# Nanobody substitutions against SecB

The target is the protein-export chaperone SecB from Sphingobacteriaceae, possibly a single domain of it.

Target sequence: MQSASFQLRDYQFIKVDLNNSSIKNNDINISFDVAGIYFPQKNNYELTFKSSARSEGEEMSFISVTCLANFSFDNVGSLEEIPDYFYQNAIAIVFPYLRAFISLITTQANVRPVILPTLNLSQLTTPLKGNTTTQSN

Starting nanobody, numbered sequentially along the chain: QVQLQESGGGLVQAGGSLRLSCVASGRISDDNRMVWFRQAPGKERKFVAAIIVDVTYYAESVKGRFTISRDNAKNTVHLQMNSLKPEDTAVYYCHSYDFDRSENYWGKGTQVTVSS

This is the structural model for those sequences.
Amino acid sequence: MQSASFQLRDYQFIKVDLNNSSIKNNDINISFDVAGIYFPQKNNYELTFKSSARSEGEEMSFISVTCLANFSFDNVGSLEEIPDYFYQNAIAIVFPYLRAFISLITTQANVRPVILPTLNLSQLTTPLKGNTTTQSN
Amino acid sequence: QVQLQESGGGLVQAGGSLRLSCVASGRISDDNRMVWFRQAPGKERKFVAAIIVDVTYYAESVKGRFTISRDNAKNTVHLQMNSLKPEDTAVYYCHSYDFDRSENYWGKGTQVTVSS
């Protein structure tokens, strides 16, 4: 099997929610959500990468950021041919932009800065693969 | 748990227009992607259009003729279909992925028939 190659084509922060009134304490819970859509005709992939932070015990987040990133493939003809390393690498490629942006927003808003942790991002690989929408056969 | 319901299908002559609606039973954040698919008899389900927030995507076969839009106040996504062709005949399905529940939702579909 030929090695698949891929390239980040662009990314865009498409939604930012900041609500300072939802900050209630210094204990912060951070969540990550990933999903994608594969377009076989154009052989590209759209990653949605969302991160949110909330005070412990609060239902509403005080910051949420949604990033949309587009990748192109070479040597991939179907969803099943997308190599597992793509999902991990796509997350790893986009994560630093998300971390930098959320830190910028919270710092400039003069609220408690949120710095996304350096986690084992491979834990998002299985959810991303499972949350990828495509044409059914 | 969110349920999706499509409406607005029917019989129309070629060159005509239809407007499909997909209503969600619960609140859907606009950063949840909403997708229209269609399935002709005996064929595979095909992508038609998608919207996330205000970013839209279209299959090449419908670009310029179909417009996807969102009415967040009504938890509704629309597909405006203009210049319809017999090739557009299919059951149209609405799909969403819910980030909070990590679940995929599908509607039951609405029939669109375009006569020549």

Every structure and outcome here is a computed prediction, not a laboratory measurement.

Round 1. The starting design, the first running best, receives F99Y in CDR3, where F99 rests against target D33, V34, A35 and T48. The predicted verdict on this variant is an impaired binder. Y99 loses V34, and binder R33 loses its hydrogen bond to the backbone of target G36. The added hydroxyl probably fits poorly on this partly nonpolar patch, and F99 stays.

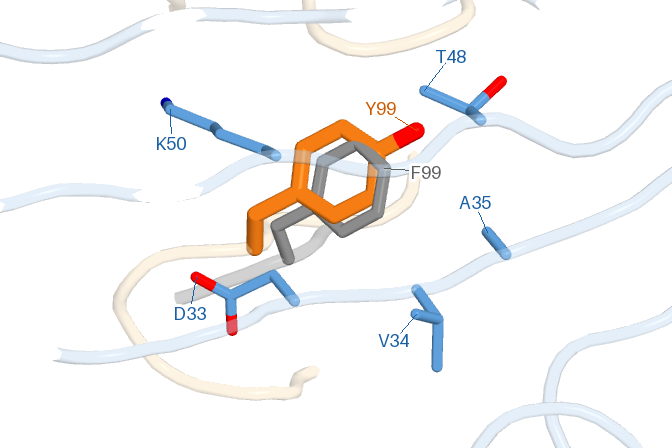
F99Y near target D33, V34, A35, T48 and K50, with the old side chain gray, the new one orange and target residues blue. These views use one predicted model apiece and draw its polar contacts as dashes; some don't hold up in repeat predictions, and the text doesn't count them.

Round 2. R33E reverses a charge in CDR1, where R33 hydrogen-bonds to the backbone of target G36 and lies against I37. Upon this substitution, the complex is predicted to form far less readily. No reliable pose emerges, so R33 stays. A carboxylate is plausibly a poor neighbor for a backbone carbonyl and a nonpolar side chain.

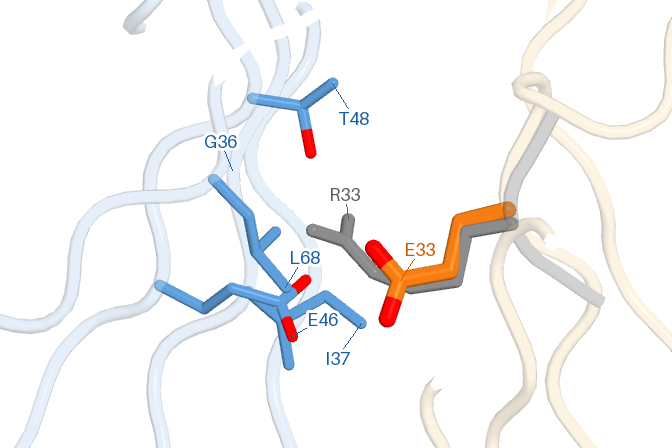
R33E with target G36, I37, E46, T48 and L68.

Round 3. D31L replaces a CDR1 aspartate that contacts target K15, forms a salt bridge with K50 and hydrogen-bonds to T66. Binding-wise, the variant is predicted to be severely impaired. It cannot be placed on the target with confidence, likely because leucine offers neither a charge for the lysines nor an acceptor for the threonine. D31 stays.

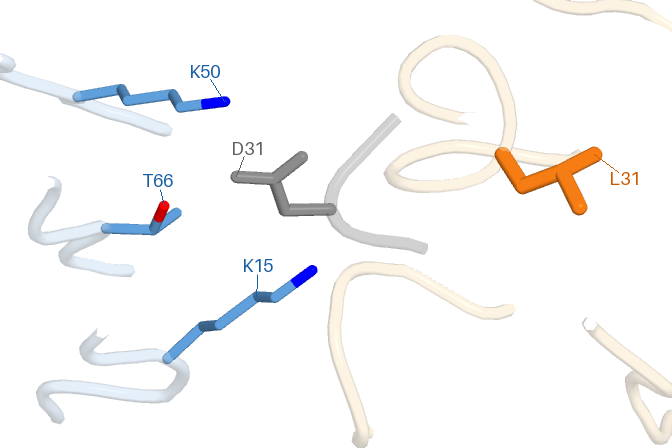
D31L, superimposed on the earlier design's pose, with target K15, K50 and T66.

Round 4. D54Y changes a CDR2 residue that has no consistent contact with the target. The predicted verdict is a greatly improved binder. Y54 lies against target I14 and hydrogen-bonds to Q12, while binder Y97 gains contact with target D33 and binder E60 with target Q41. The ring probably covers nonpolar surface that the short, charged aspartate leaves bare. This variant becomes the running best.

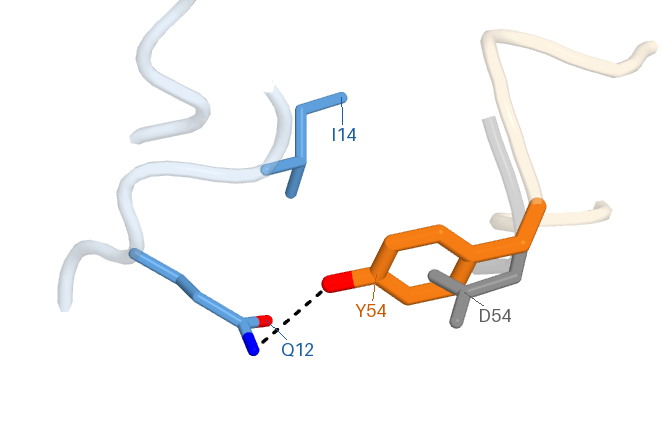
D54Y with target Q12 and I14.

Round 5. V55N and Y97W come together. In CDR2, V55 touches target L68; in CDR3, Y97 hydrogen-bonds to target D33 and N131 and contacts A35. Upon these substitutions, the complex is expected to form much less readily. No dependable pose is found, and both are dropped. A polar amide beside L68 or a bulkier ring at 97 could be responsible, but their effects cannot be separated.

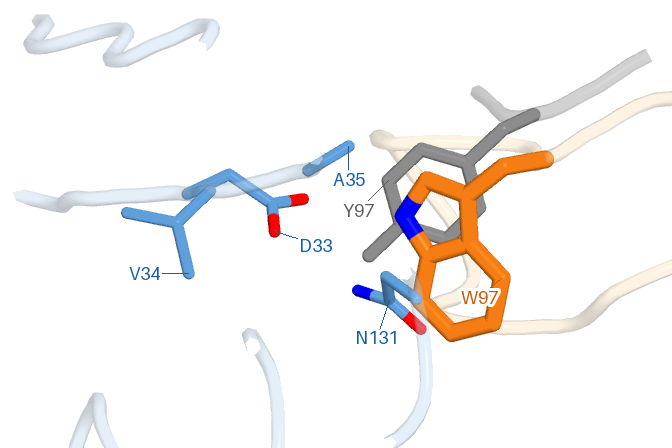
Y97W with target D33, V34, A35 and N131.

Round 6. R33Q replaces the arginine that now hydrogen-bonds to target G36 and N131 and touches I37. Predicted binding is impaired. Q33 keeps only I37, while binder I52 loses target I14 and binder Y97 loses target D33. Glutamine seems to give up arginine's hydrogen bonds without adding nonpolar packing in return. R33 stays.

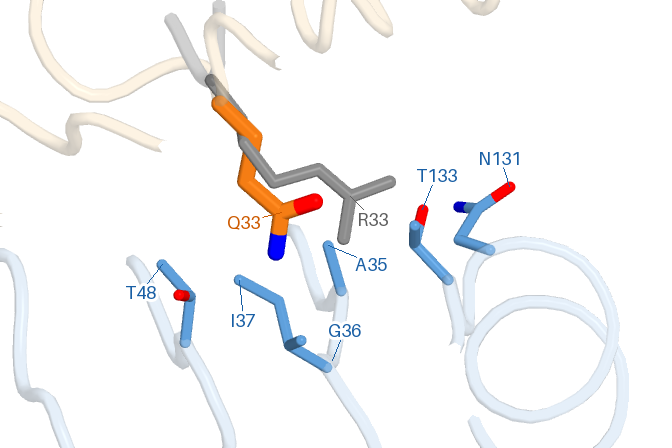
R33Q with target A35, G36, I37, T48, N131 and T133.

Round 7. Y58K alters a CDR2 residue whose backbone hydrogen-bonds to target Q135. The computed verdict is an impaired binder. K58 makes no lasting contact, and binder E60 loses target Q41. Since lysine has the same backbone, the tyrosine ring may help hold this stretch in position. Y58 stays.

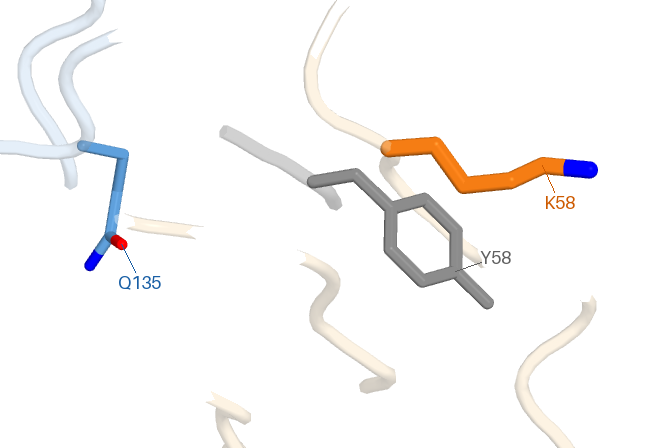
Y58K with target Q135.

Round 8. Y54V replaces the tyrosine that covers target I14 and hydrogen-bonds to Q12. Upon Y54V, the modelled complex forms far less readily. V54 holds neither contact, and binder Y97 loses target D33, although binder K46 picks up target N137. Nonpolar character alone appears insufficient when the side chain does not reach I14. Y54 stays.

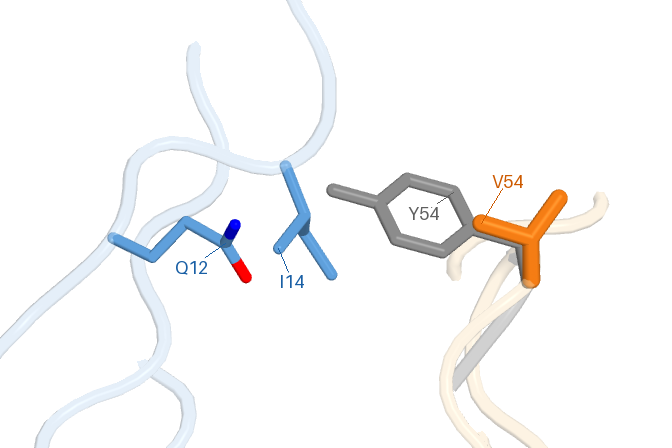
Y54V with target Q12 and I14.

Round 9. V55T swaps a methyl for a hydroxyl on the valine touching target L68. Binding-wise, the variant is computed to be strongly impaired. T55 still touches L68, and binder Y97 loses its packing against target D33. These small shifts hardly explain so large a drop, but burying a hydroxyl against leucine may be costly. V55 stays.

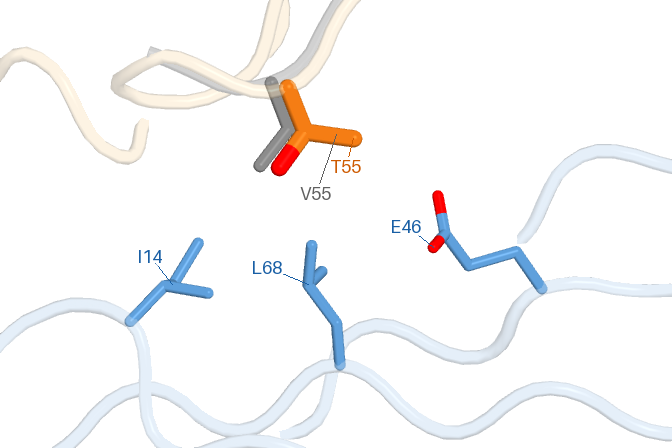
V55T with target I14, E46 and L68.

Round 10. M34T and Y97R are combined. M34 in CDR1 has no regular target contact, while Y97 meets target D33, A35 and N131. The predicted verdict is an improved binder. T34 also stays off the target, and R97 forms a salt bridge with D33 and still touches N131. Binder R27 and R101 gain salt bridges to target E59, while binder S102 loses a hydrogen bond to target D33. Charge pairing may help, as may an indirect effect of T34, so neither substitution can take the credit. Both enter the running best.

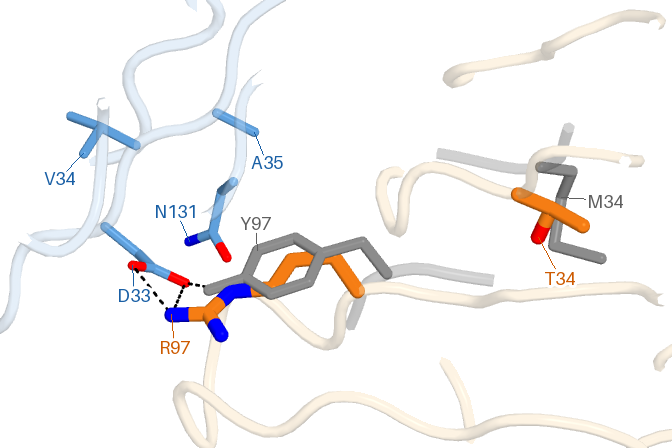
Y97R and M34T with target D33, V34, A35 and N131.

Round 11. R33M is paired with Y57H. R33 hydrogen-bonds to target G36 and N131, and Y57 in CDR2 lies against target I37, F39 and E46. Upon these substitutions, the complex is predicted to form more readily. M33 settles against A35 and I37, and H57 keeps F39 and hydrogen-bonds to E46. Binder R27 loses target E59, and binder I52 loosens from target I14 and T48. Nonpolar packing plausibly makes up for arginine's hydrogen bonds, though the gain belongs to the pair. Both enter the running best.

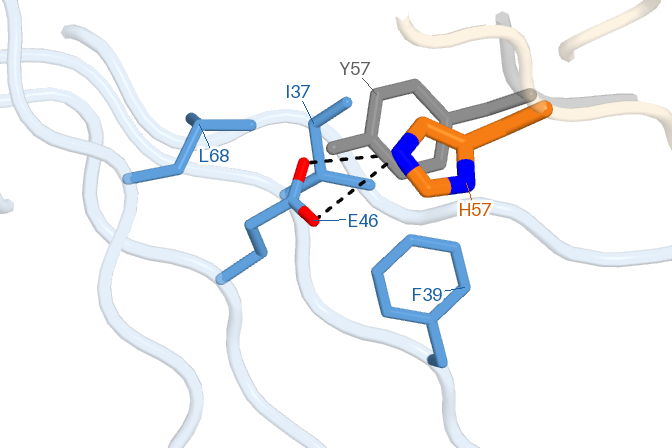
Y57H with target I37, F39, E46 and L68.

Round 12. A59E accompanies S102F. A59 in CDR2 only grazes target Q135, S136 and N137, and S102 in CDR3 now hydrogen-bonds to target D33. Predicted binding is essentially unchanged. The new glutamate just brushes Q135, F102 rests on target S31 and D33, and binder E60 loses target N137. Gains and losses may cancel, and neither substitution is kept.

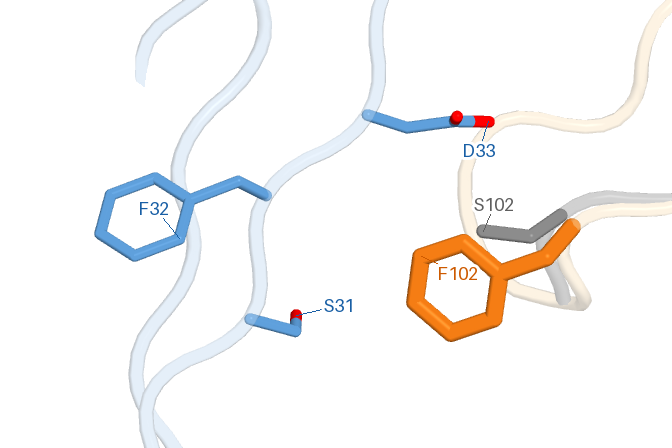
S102F with target S31, F32 and D33.

Round 13. R97Y restores tyrosine where arginine forms a salt bridge with target D33 and hydrogen-bonds to N131. The computed verdict is an equivalent binder. Y97 hydrogen-bonds to both and adds contact with A35. Either residue appears able to serve this polar pair, which cautions against crediting the salt bridge for round 10. The running best keeps R97.

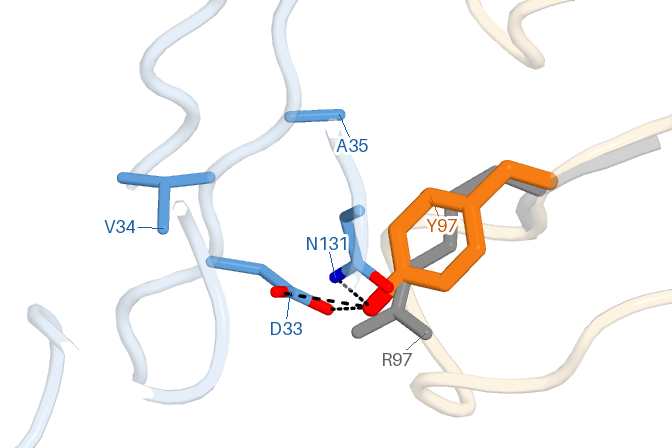
R97Y with target D33, V34, A35 and N131.

Round 14. S29D and D30N move a negative charge along CDR1, where S29 skims target K50 and D30 skims target K15. Upon these substitutions, the complex is expected to form about as readily. Both new residues remain marginal, while binder D31 gains a salt bridge to target K15 but also approaches the like-charged target D17. The net charge is the same and the contacts are light, which may explain the tolerance. Neither is kept.

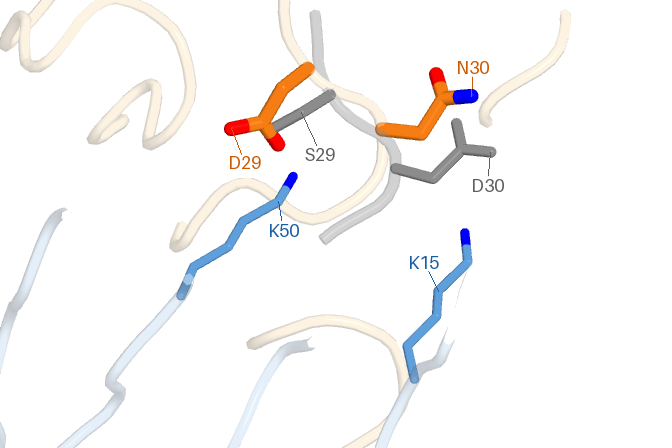
D30N and S29D with target K15 and K50.

Round 15. Y54M replaces a tyrosine whose only steady contact in the running best is target I14. Binding-wise, the variant is predicted to be about unchanged. M54 also lies on I14, suggesting that reach and nonpolar surface matter more here than an aromatic ring or a hydroxyl. Y54 stays.

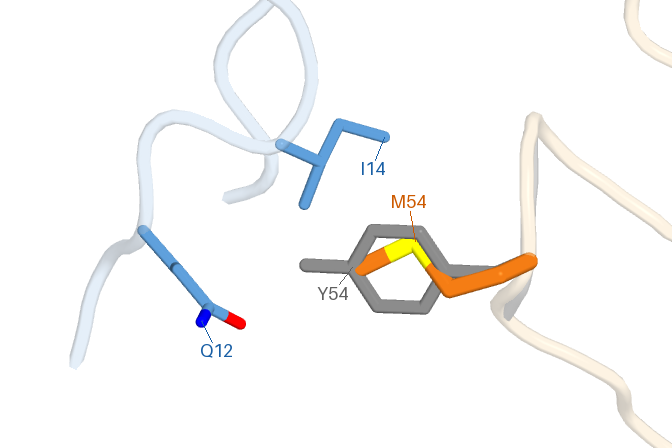
Y54M with target Q12 and I14.

Round 16. S29R and Y54P alter the serine at the edge of target K50 and the tyrosine on target I14. The predicted verdict is an impaired binder. R29 forms a salt bridge with target D17 but sits near the positive K15 and K50. P54 still touches I14, and binder I52 regains I14 and T48, but binder V53 loses I14 and K15. Charge repulsion or a proline-constrained CDR2 could each contribute, and both substitutions are dropped.

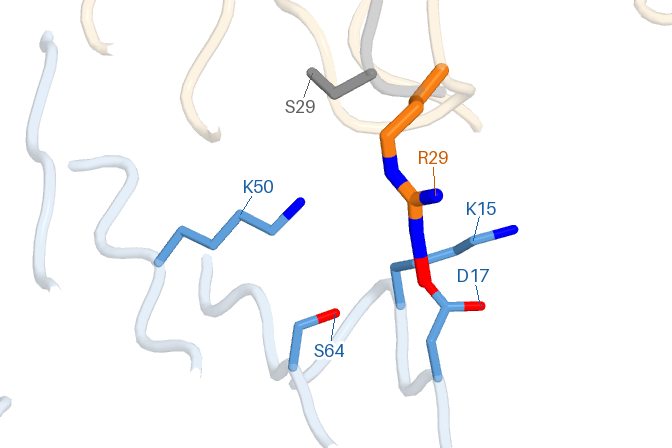
S29R with target K15, D17, K50 and S64.

Round 17. M33S shortens the side chain lying against target A35 and I37. Upon M33S, the modelled complex forms much less readily. S33 has no persistent contact, and in the binder's framework F47 loses target T133 and T134 while E60 loses target N137. Serine probably leaves a gap that loosens the neighboring interface. M33 stays.

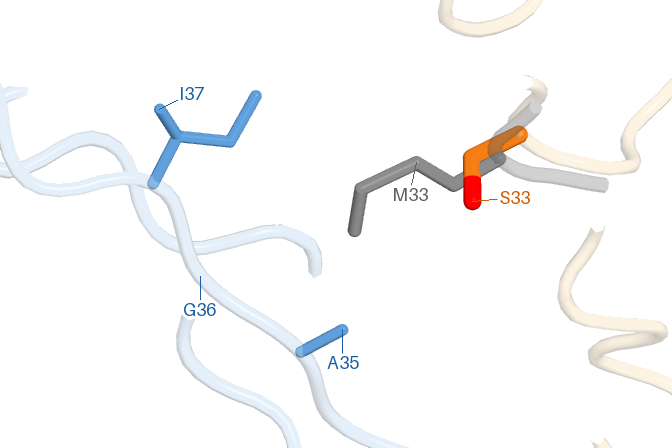
M33S with target A35, G36 and I37.

Round 18. I52Y and Y54W enlarge two CDR2 residues. I52 lightly brushes target I14, I37, E46, T48 and L68, and Y54 covers I14. Predicted binding is severely impaired. Y52 contacts I14, T48 and T66, and W54 contacts Q12 and I14, but binder D31 loses its hydrogen bond to target T66 and its packing on K50. The added bulk may displace D31, though neither substitution is isolated. Both are dropped.

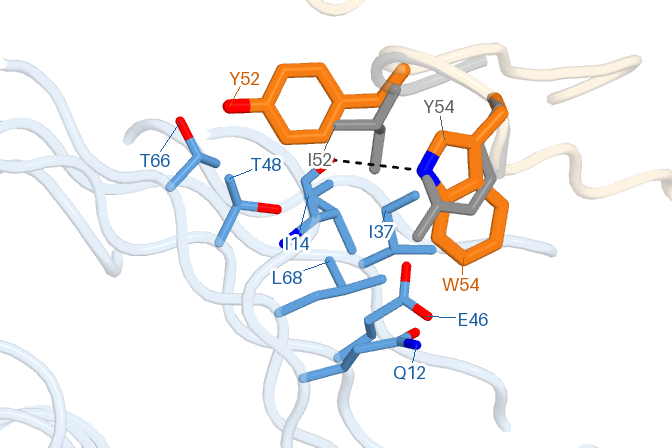
I52Y and Y54W with target Q12, I14, I37, E46, T48, T66 and L68.

The best design overall is the one from round 11, carrying R33M, M34T, D54Y, Y57H and Y97R. It is predicted to bind far better than the start, with a confidently modelled interface.

Final sequence: QVQLQESGGGLVQAGGSLRLSCVASGRISDDNMTVWFRQAPGKERKFVAAIIVYVTHYAESVKGRFTISRDNAKNTVHLQMNSLKPEDTAVYYCHSRDFDRSENYWGKGTQVTVSS

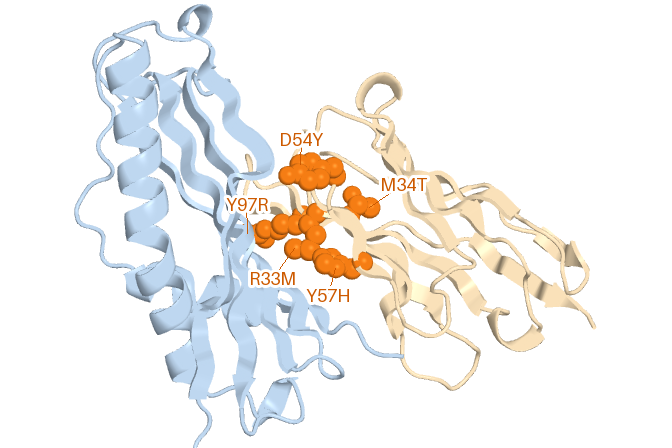
The final complex, with the target pale blue, the binder pale orange and side chains that differ from the start as orange spheres.

Against SecB, the predictions favor nonpolar cover for the target's strands, supported by well-placed polar contacts. Binder position 54 does best with a side chain that reaches target I14, such as tyrosine or methionine. Position 55 favors valine against target L68, and position 99 favors phenylalanine beside target A35 and T48. Position 33 suits a long side chain beside target I37, with methionine in the best design alongside H57, which meets target F39 and E46.

Among polar contacts, the predictions favor aspartate at binder position 31 for target K50 and T66, and either arginine or tyrosine at 97 for target D33 and N131. Y58 is worth retaining near target Q135.

The predictions disfavor glutamate, glutamine or serine at 33, leucine at 31, aspartate or valine at 54, and an added hydroxyl at 55 or 99. Positive charge near the target's lysines and extra bulk at 52 and 54 also look unfavorable, though that evidence comes only from paired substitutions.